The target is a prophage protein from Enterobacteriaceae, possibly a single domain of it. Its site is a strand running from glutamine through valine and phenylalanine, flanked by loops that offer both hydrophobic and charged side chains. Every structure and every shift in binding described here is a computer prediction, not an experimental observation.

Target sequence: MSDNSGYSDDQLREAEYRKALSSITTKVLDSFLRAKGVPDECPMCGQSEMVVPQVQFVNQDNGKDIMGRHAHYGEYIKNEDESFNPINYSYHVICKHCGYIMQYNTGVVLSWYLREKNSNV

Starting design, a 68-residue minibinder: HIPPNELTIEEAMRLFSKEGFDTDAYIEDGKYILVLIDRDTFNTVIVISKEPVLKKELIVRLLKRKRQ

Predicted starting complex, target first:
């Protein structure tokens, strides 16, 4: 739980984004792609061998496994003047057959995810 | 009791490589970082440690999880 009395607005915004992104599993990303009509087949070779990498952090020093797993997102636009912004990141959907990599903007996926959580609207 | 309770980072890297991981290791902010990338799924585990060793218990748990 964050205490904003000692944090900047950028730090609070970044922490909020990273917390929300930790909920986007590969299953959630798959749901996004399906909702947008993205086919299961690789657009380059036609094979159905697409994978989405997950990342997990483990700190053995404190005796706890951090067992959270979320879809890996990588920065593709470096912004020296800005704190973390999901629009500068992408998810990678990789064809194991031919190596083609589809990139999906992290900010777009996050926005969709947050709307889905509030699906009453 | 066959192996020691811990393996060095280098020993762990060799073991995980035989078990189907690509491995990398480095030091960041005074901590040892071990990166394990499953060759089949590309799922990545990043292990952070103050010491240049990994506990056998953790290694066993990570290998068991891969077999799921």

The binder's fourth strand lay alongside the target's, with Thr44, Ile46 and Ile48 forming backbone hydrogen bonds along target Gln54 to Gln60. At one end, binder Phe42 rested against target Val51, Pro53, Ile94 and Lys96. At the other, the binder gathered around target Gln60 and Asp61. All changes below are in the binder.

The first mutant, Asn43→Thr + Arg65→Lys, scored above the starting design and became the baseline. Asn43 had hydrogen-bonded to the backbone of target Gln54; threonine bonded to that residue's side chain and also touched target Arg69. Binder Phe42 gained a backbone bond to Gln54, although Ile46 left target Val55. Lys65 now lay against Arg69, still pairing like charges. Threonine's preference for strands may have helped, but the changes were not separated.

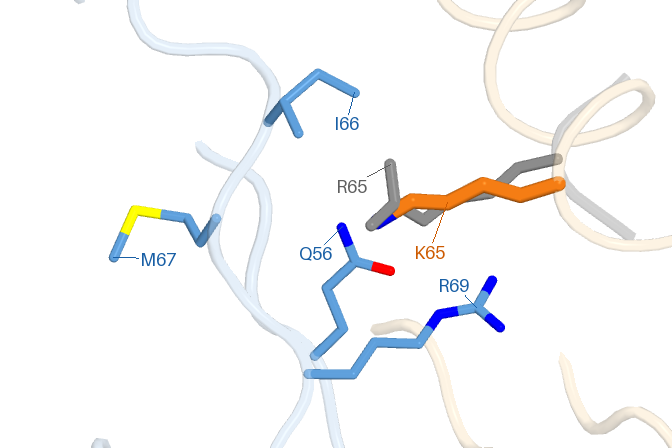
Arg65→Lys near target Met67 and Arg69, with the old side chain gray, the new one orange and target residues blue. Only one of the repeated predictions is pictured each time, with dashes for its possible hydrogen bonds; the text follows the consensus of the predictions, so the two can differ.

Lys55→Pro, in the fifth strand, scored level with the baseline and was not kept. Proline has no backbone NH, and it replaced lysine's backbone hydrogen bond to target Gln60 with simple packing. Binder Val53 lost its bond to Gln60 too, while Val47 gained contact with target Val58, perhaps in compensation.

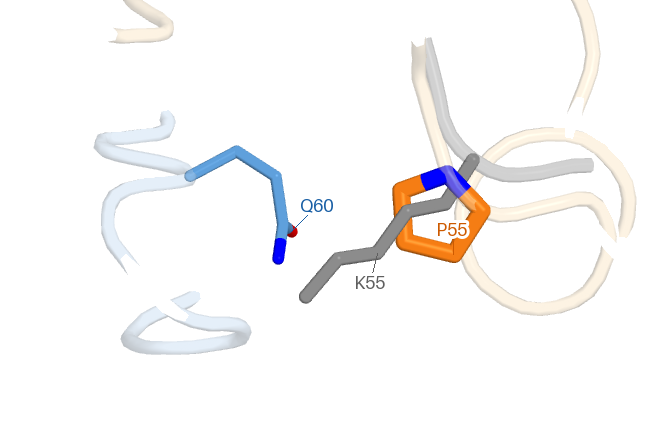
Lys55→Pro beside target Gln60.

Val45→Gln was predicted to bind worse. Valine had only grazed target Gln56, Val58 and Arg69, whereas glutamine hydrogen-bonded to Gln56. The new bond may not have repaid the loss of a branched residue well suited to the pairing strand.

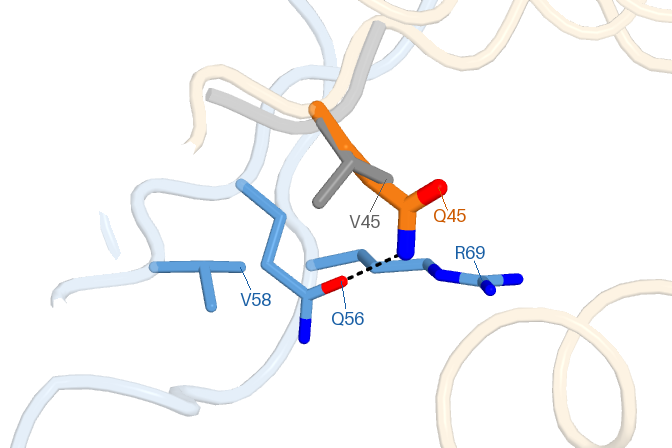
Val45→Gln with target Gln56, Val58 and Arg69.

Phe42→Leu was computed to be unfavorable. Leucine still met target Val51 and Pro53 but no longer reached Ile94 or Lys96, and the backbone bond to target Gln54 disappeared. The larger, flat ring seemed necessary to span this patch.

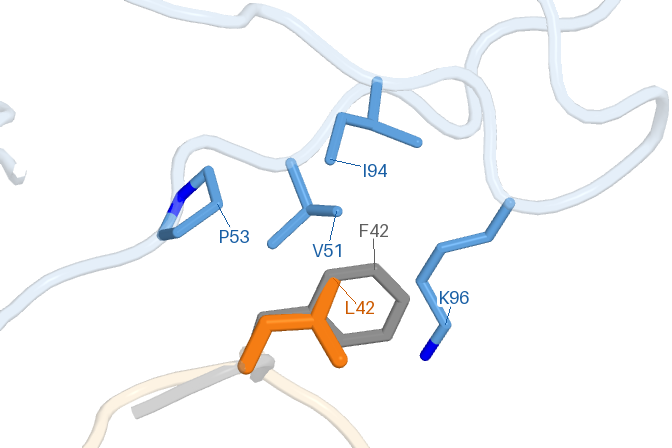
Phe42→Leu among target Val51, Pro53, Ile94 and Lys96.

Thr43→Tyr scored below the baseline. Tyrosine kept contact with target Gln54 and Arg69, moved the hydrogen bond from Gln54 to Gln56, and brought binder Thr44 and Ile46 against target Val55. However, binder Phe42 lost both its backbone bond to Gln54 and its contact with Lys96, and Lys65 came away from Arg69. The bulky ring may have unsettled its neighbors.

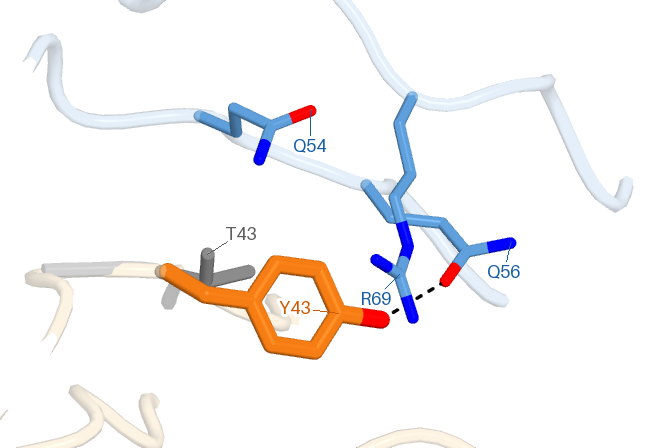
Thr43→Tyr with target Gln54, Gln56 and Arg69.

Ile46→Asn + Ser49→Glu was predicted to bind far worse. Asn46 preserved the strand pairing and added a bond to the backbone of target Gln56, but put a polar amide against target Phe57. Glu49 lost serine's hydrogen bond to target Gln60, and binder Ile48 and Lys50 lost backbone bonds to Gln60 and Asp61. Either a mismatch with the aromatic ring or repulsion between the glutamate and target Asp61 could have contributed.

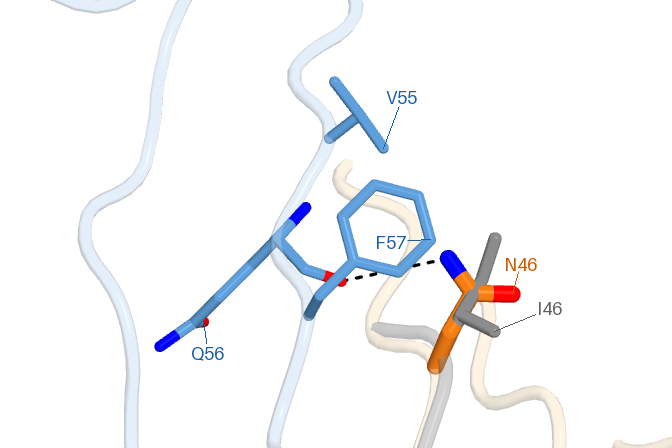
Ile46→Asn with target Val55, Gln56 and Phe57.

Thr41→Gly + Val47→Thr scored far below the baseline, and the complex could not be placed with confidence. Loop residue Thr41 had only brushed target Val51 and Val52, as had Val47 with target Val58. Such light contacts did not explain the result; a looser loop or a more polar strand may have weakened the binder's own structure.

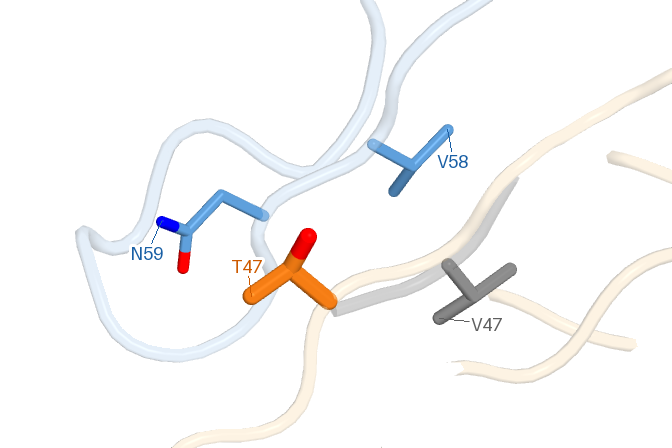
Val47→Thr, overlaid on the baseline's pose, near target Val58 and Asn59.

Thr43→Ser + Leu54→Lys was computed to be unfavorable. Serine, lacking threonine's methyl group, lost target Arg69 and bonded to the backbone of target Gln54, as the original asparagine had. Binder Phe42 again lost its backbone bond. Binder position 54 stayed at the fringe of target Gln60, so the contacts pointed toward position 43 without proving it responsible.

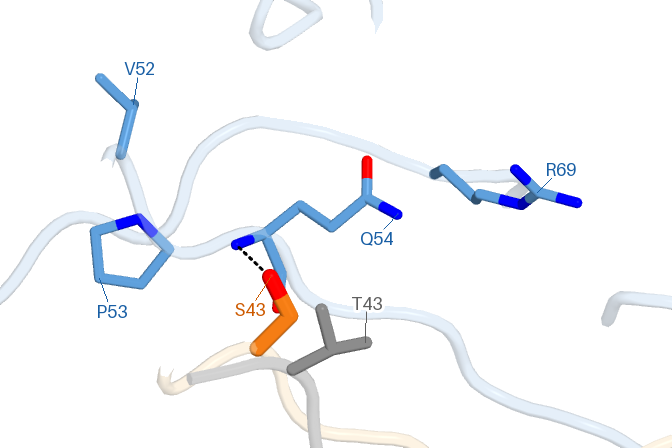
Thr43→Ser with target Pro53, Gln54 and Arg69.

Ile46→Phe + Ile48→Thr was predicted to bind better and became the baseline. Both positions kept their backbone bonds, and binder Val45 settled onto target Gln56. Phe46 took over isoleucine's contact with target Phe57, plausibly gaining from ring-to-ring packing, while threonine retained a strand-friendly branched shape. Neither change was tested alone.

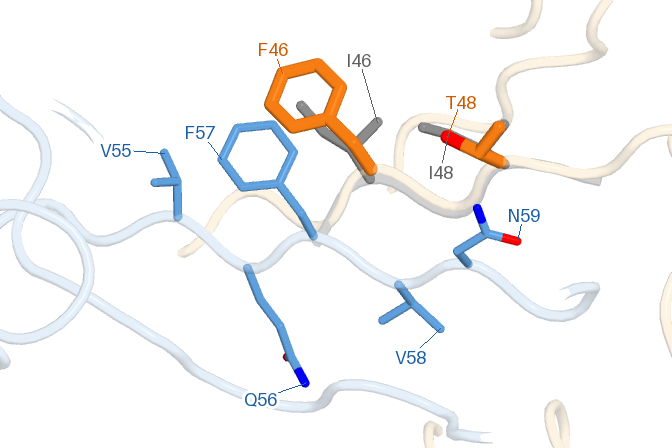
Ile46→Phe + Ile48→Thr along target Val55 to Asn59.

Leu54→Phe + Lys65→Arg scored about the same as the baseline, which stood. Phenylalanine, like leucine, hardly met target Gln60. Lys65 had only skimmed target Gln56 and Arg69 in this baseline, and arginine pressed closer to Arg69, where added contact may have been offset by like-charge repulsion.

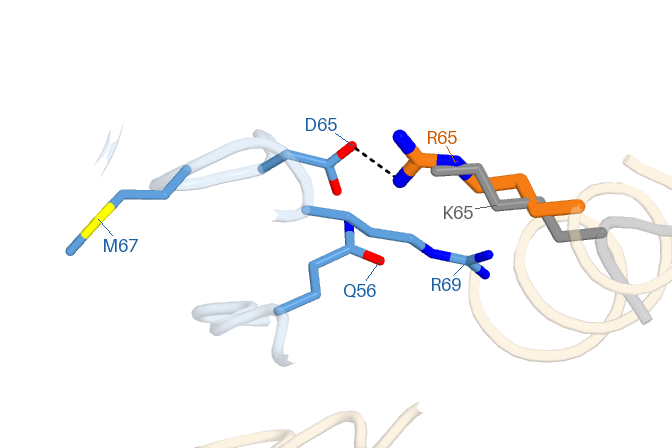
Lys65→Arg near target Gln56, Asp65, Met67 and Arg69.

Thr44→Phe was computed to be favorable and was carried forward. The backbone bonds to target Gln54 and Gln56 were unchanged and no new contact appeared, leaving the gain unexplained. The ring might have steadied the binder's edge strand.

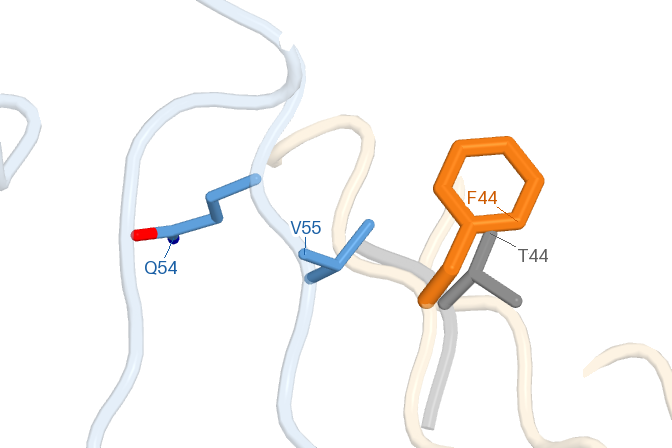
Thr44→Phe beside target Gln54 and Val55.

Thr43→Asn + Leu54→Val scored far below this new baseline. Asparagine returned to the backbone of target Gln54 and gave up Arg69, while binder Phe42 lost its bond to Gln54 and Ser49 its bond to target Gln60. Binder Val54 remained peripheral. Fresh contacts from binder Phe46 to target Val55, and from Val47 to Gln60, evidently did not compensate.

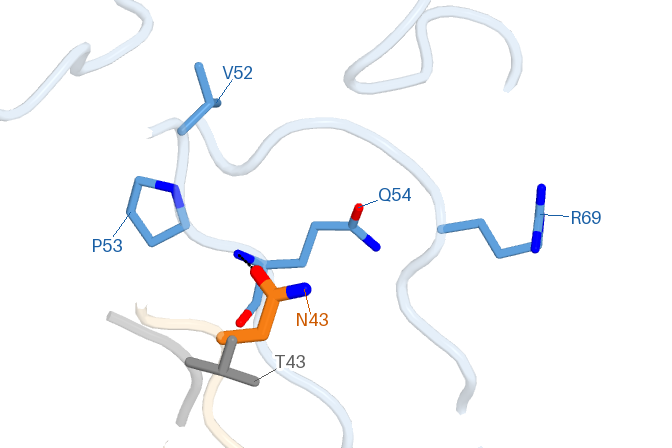
Thr43→Asn with target Pro53, Gln54 and Arg69.

Ala25→Tyr + Leu54→Val left predicted binding essentially unchanged and was not adopted. Position 25, in the binder's second strand, had no lasting contact with the target as either residue. Val54 stayed marginal to target Gln60, which binder Val47 again touched.

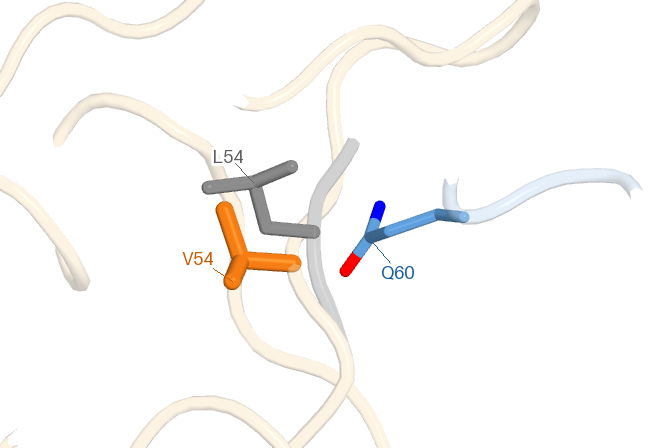
Leu54→Val near target Gln60.

Pro3→Asp + Arg61→Lys scored on a par with the baseline and was also set aside. Binder loop position 3 lay outside the interface. Lysine gave up the salt bridge between binder Arg61 and target Asp65, suggesting that this ion pair contributed little.

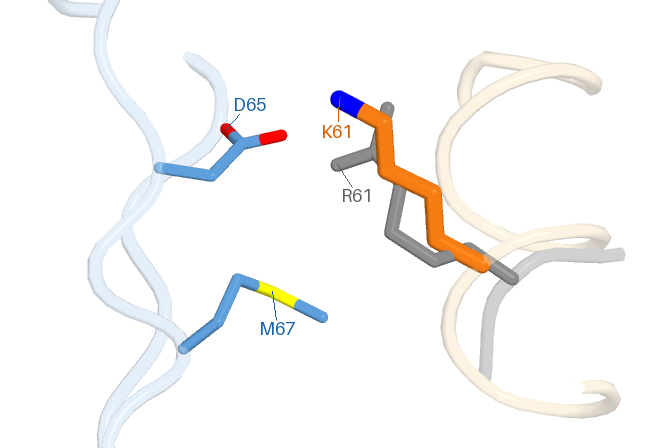
Arg61→Lys with target Asp65 and Met67.

Leu54→Val on its own was computed to be neutral, and leucine stayed. Valine was no more engaged with target Gln60, and binder Val47's added contact there brought no evident benefit. This implicated asparagine at position 43 in the large drop seen when the two changes were combined.

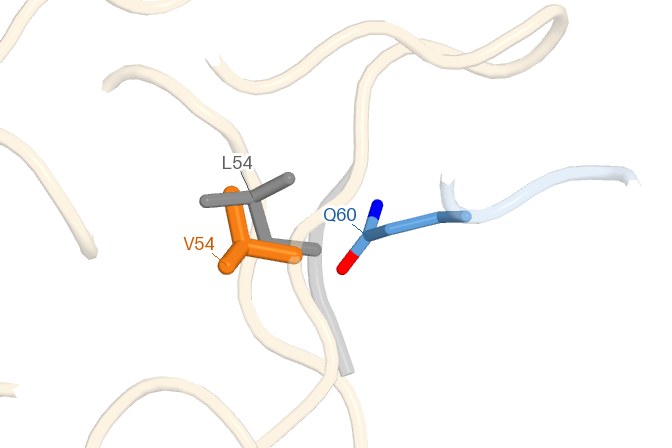
Leu54→Val beside target Gln60.

Phe44→Leu was predicted to bind far worse. Leucine retained the backbone bonds to target Gln54 and Gln56, and binder Phe46 even gained contact with target Val55, so the contacts offered no explanation. Since phenylalanine outscored both threonine and leucine, its shape or strand preference probably mattered more than hydrophobicity alone.

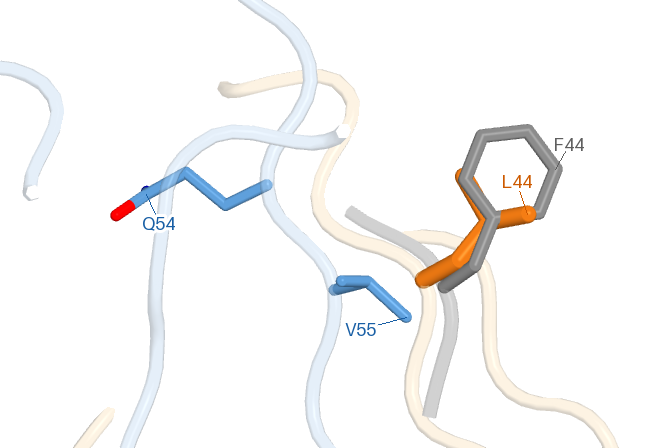
Phe44→Leu beside target Gln54 and Val55.

The best design overall carried Asn43→Thr + Thr44→Phe + Ile46→Phe + Ile48→Thr + Arg65→Lys. It scored far above the start, with a confidently predicted interface.

Final design: HIPPNELTIEEAMRLFSKEGFDTDAYIEDGKYILVLIDRDTFTFVFVTSKEPVLKKELIVRLLKKKRQ

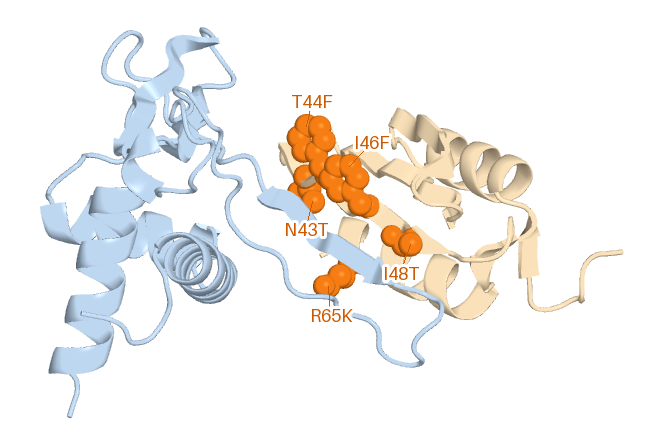
The final complex, with the target pale blue, the binder pale orange and the side chains that differ from the start as orange spheres.

The predictions favored a binder strand, positions 42 to 48, paired backbone to backbone with target Gln54 through Gln60. Along it they preferred phenylalanine at 42 to span target Val51, Pro53, Ile94 and Lys96, threonine at 43 against target Gln54 and Arg69, phenylalanine at 44 and valine at 45. A hydrophobic residue at 46 suited target Phe57, with phenylalanine scoring best in company with Thr48. Binder Ser49 and Lys50 held target Gln60 and Asp61, while binder positions 3, 25, 54, 55, 61 and 65 tolerated some variation.

The models argued against leucine at 42 or 44, tyrosine or asparagine at 43 and glutamine at 45. Ser43, Asn46, Glu49, Gly41 and Thr47 were also suspect in the binder, though each was seen only alongside another change. New side-chain hydrogen bonds were no guarantee of better predicted binding; the favored designs kept the strand pairing intact and lined it with aromatic and branched residues.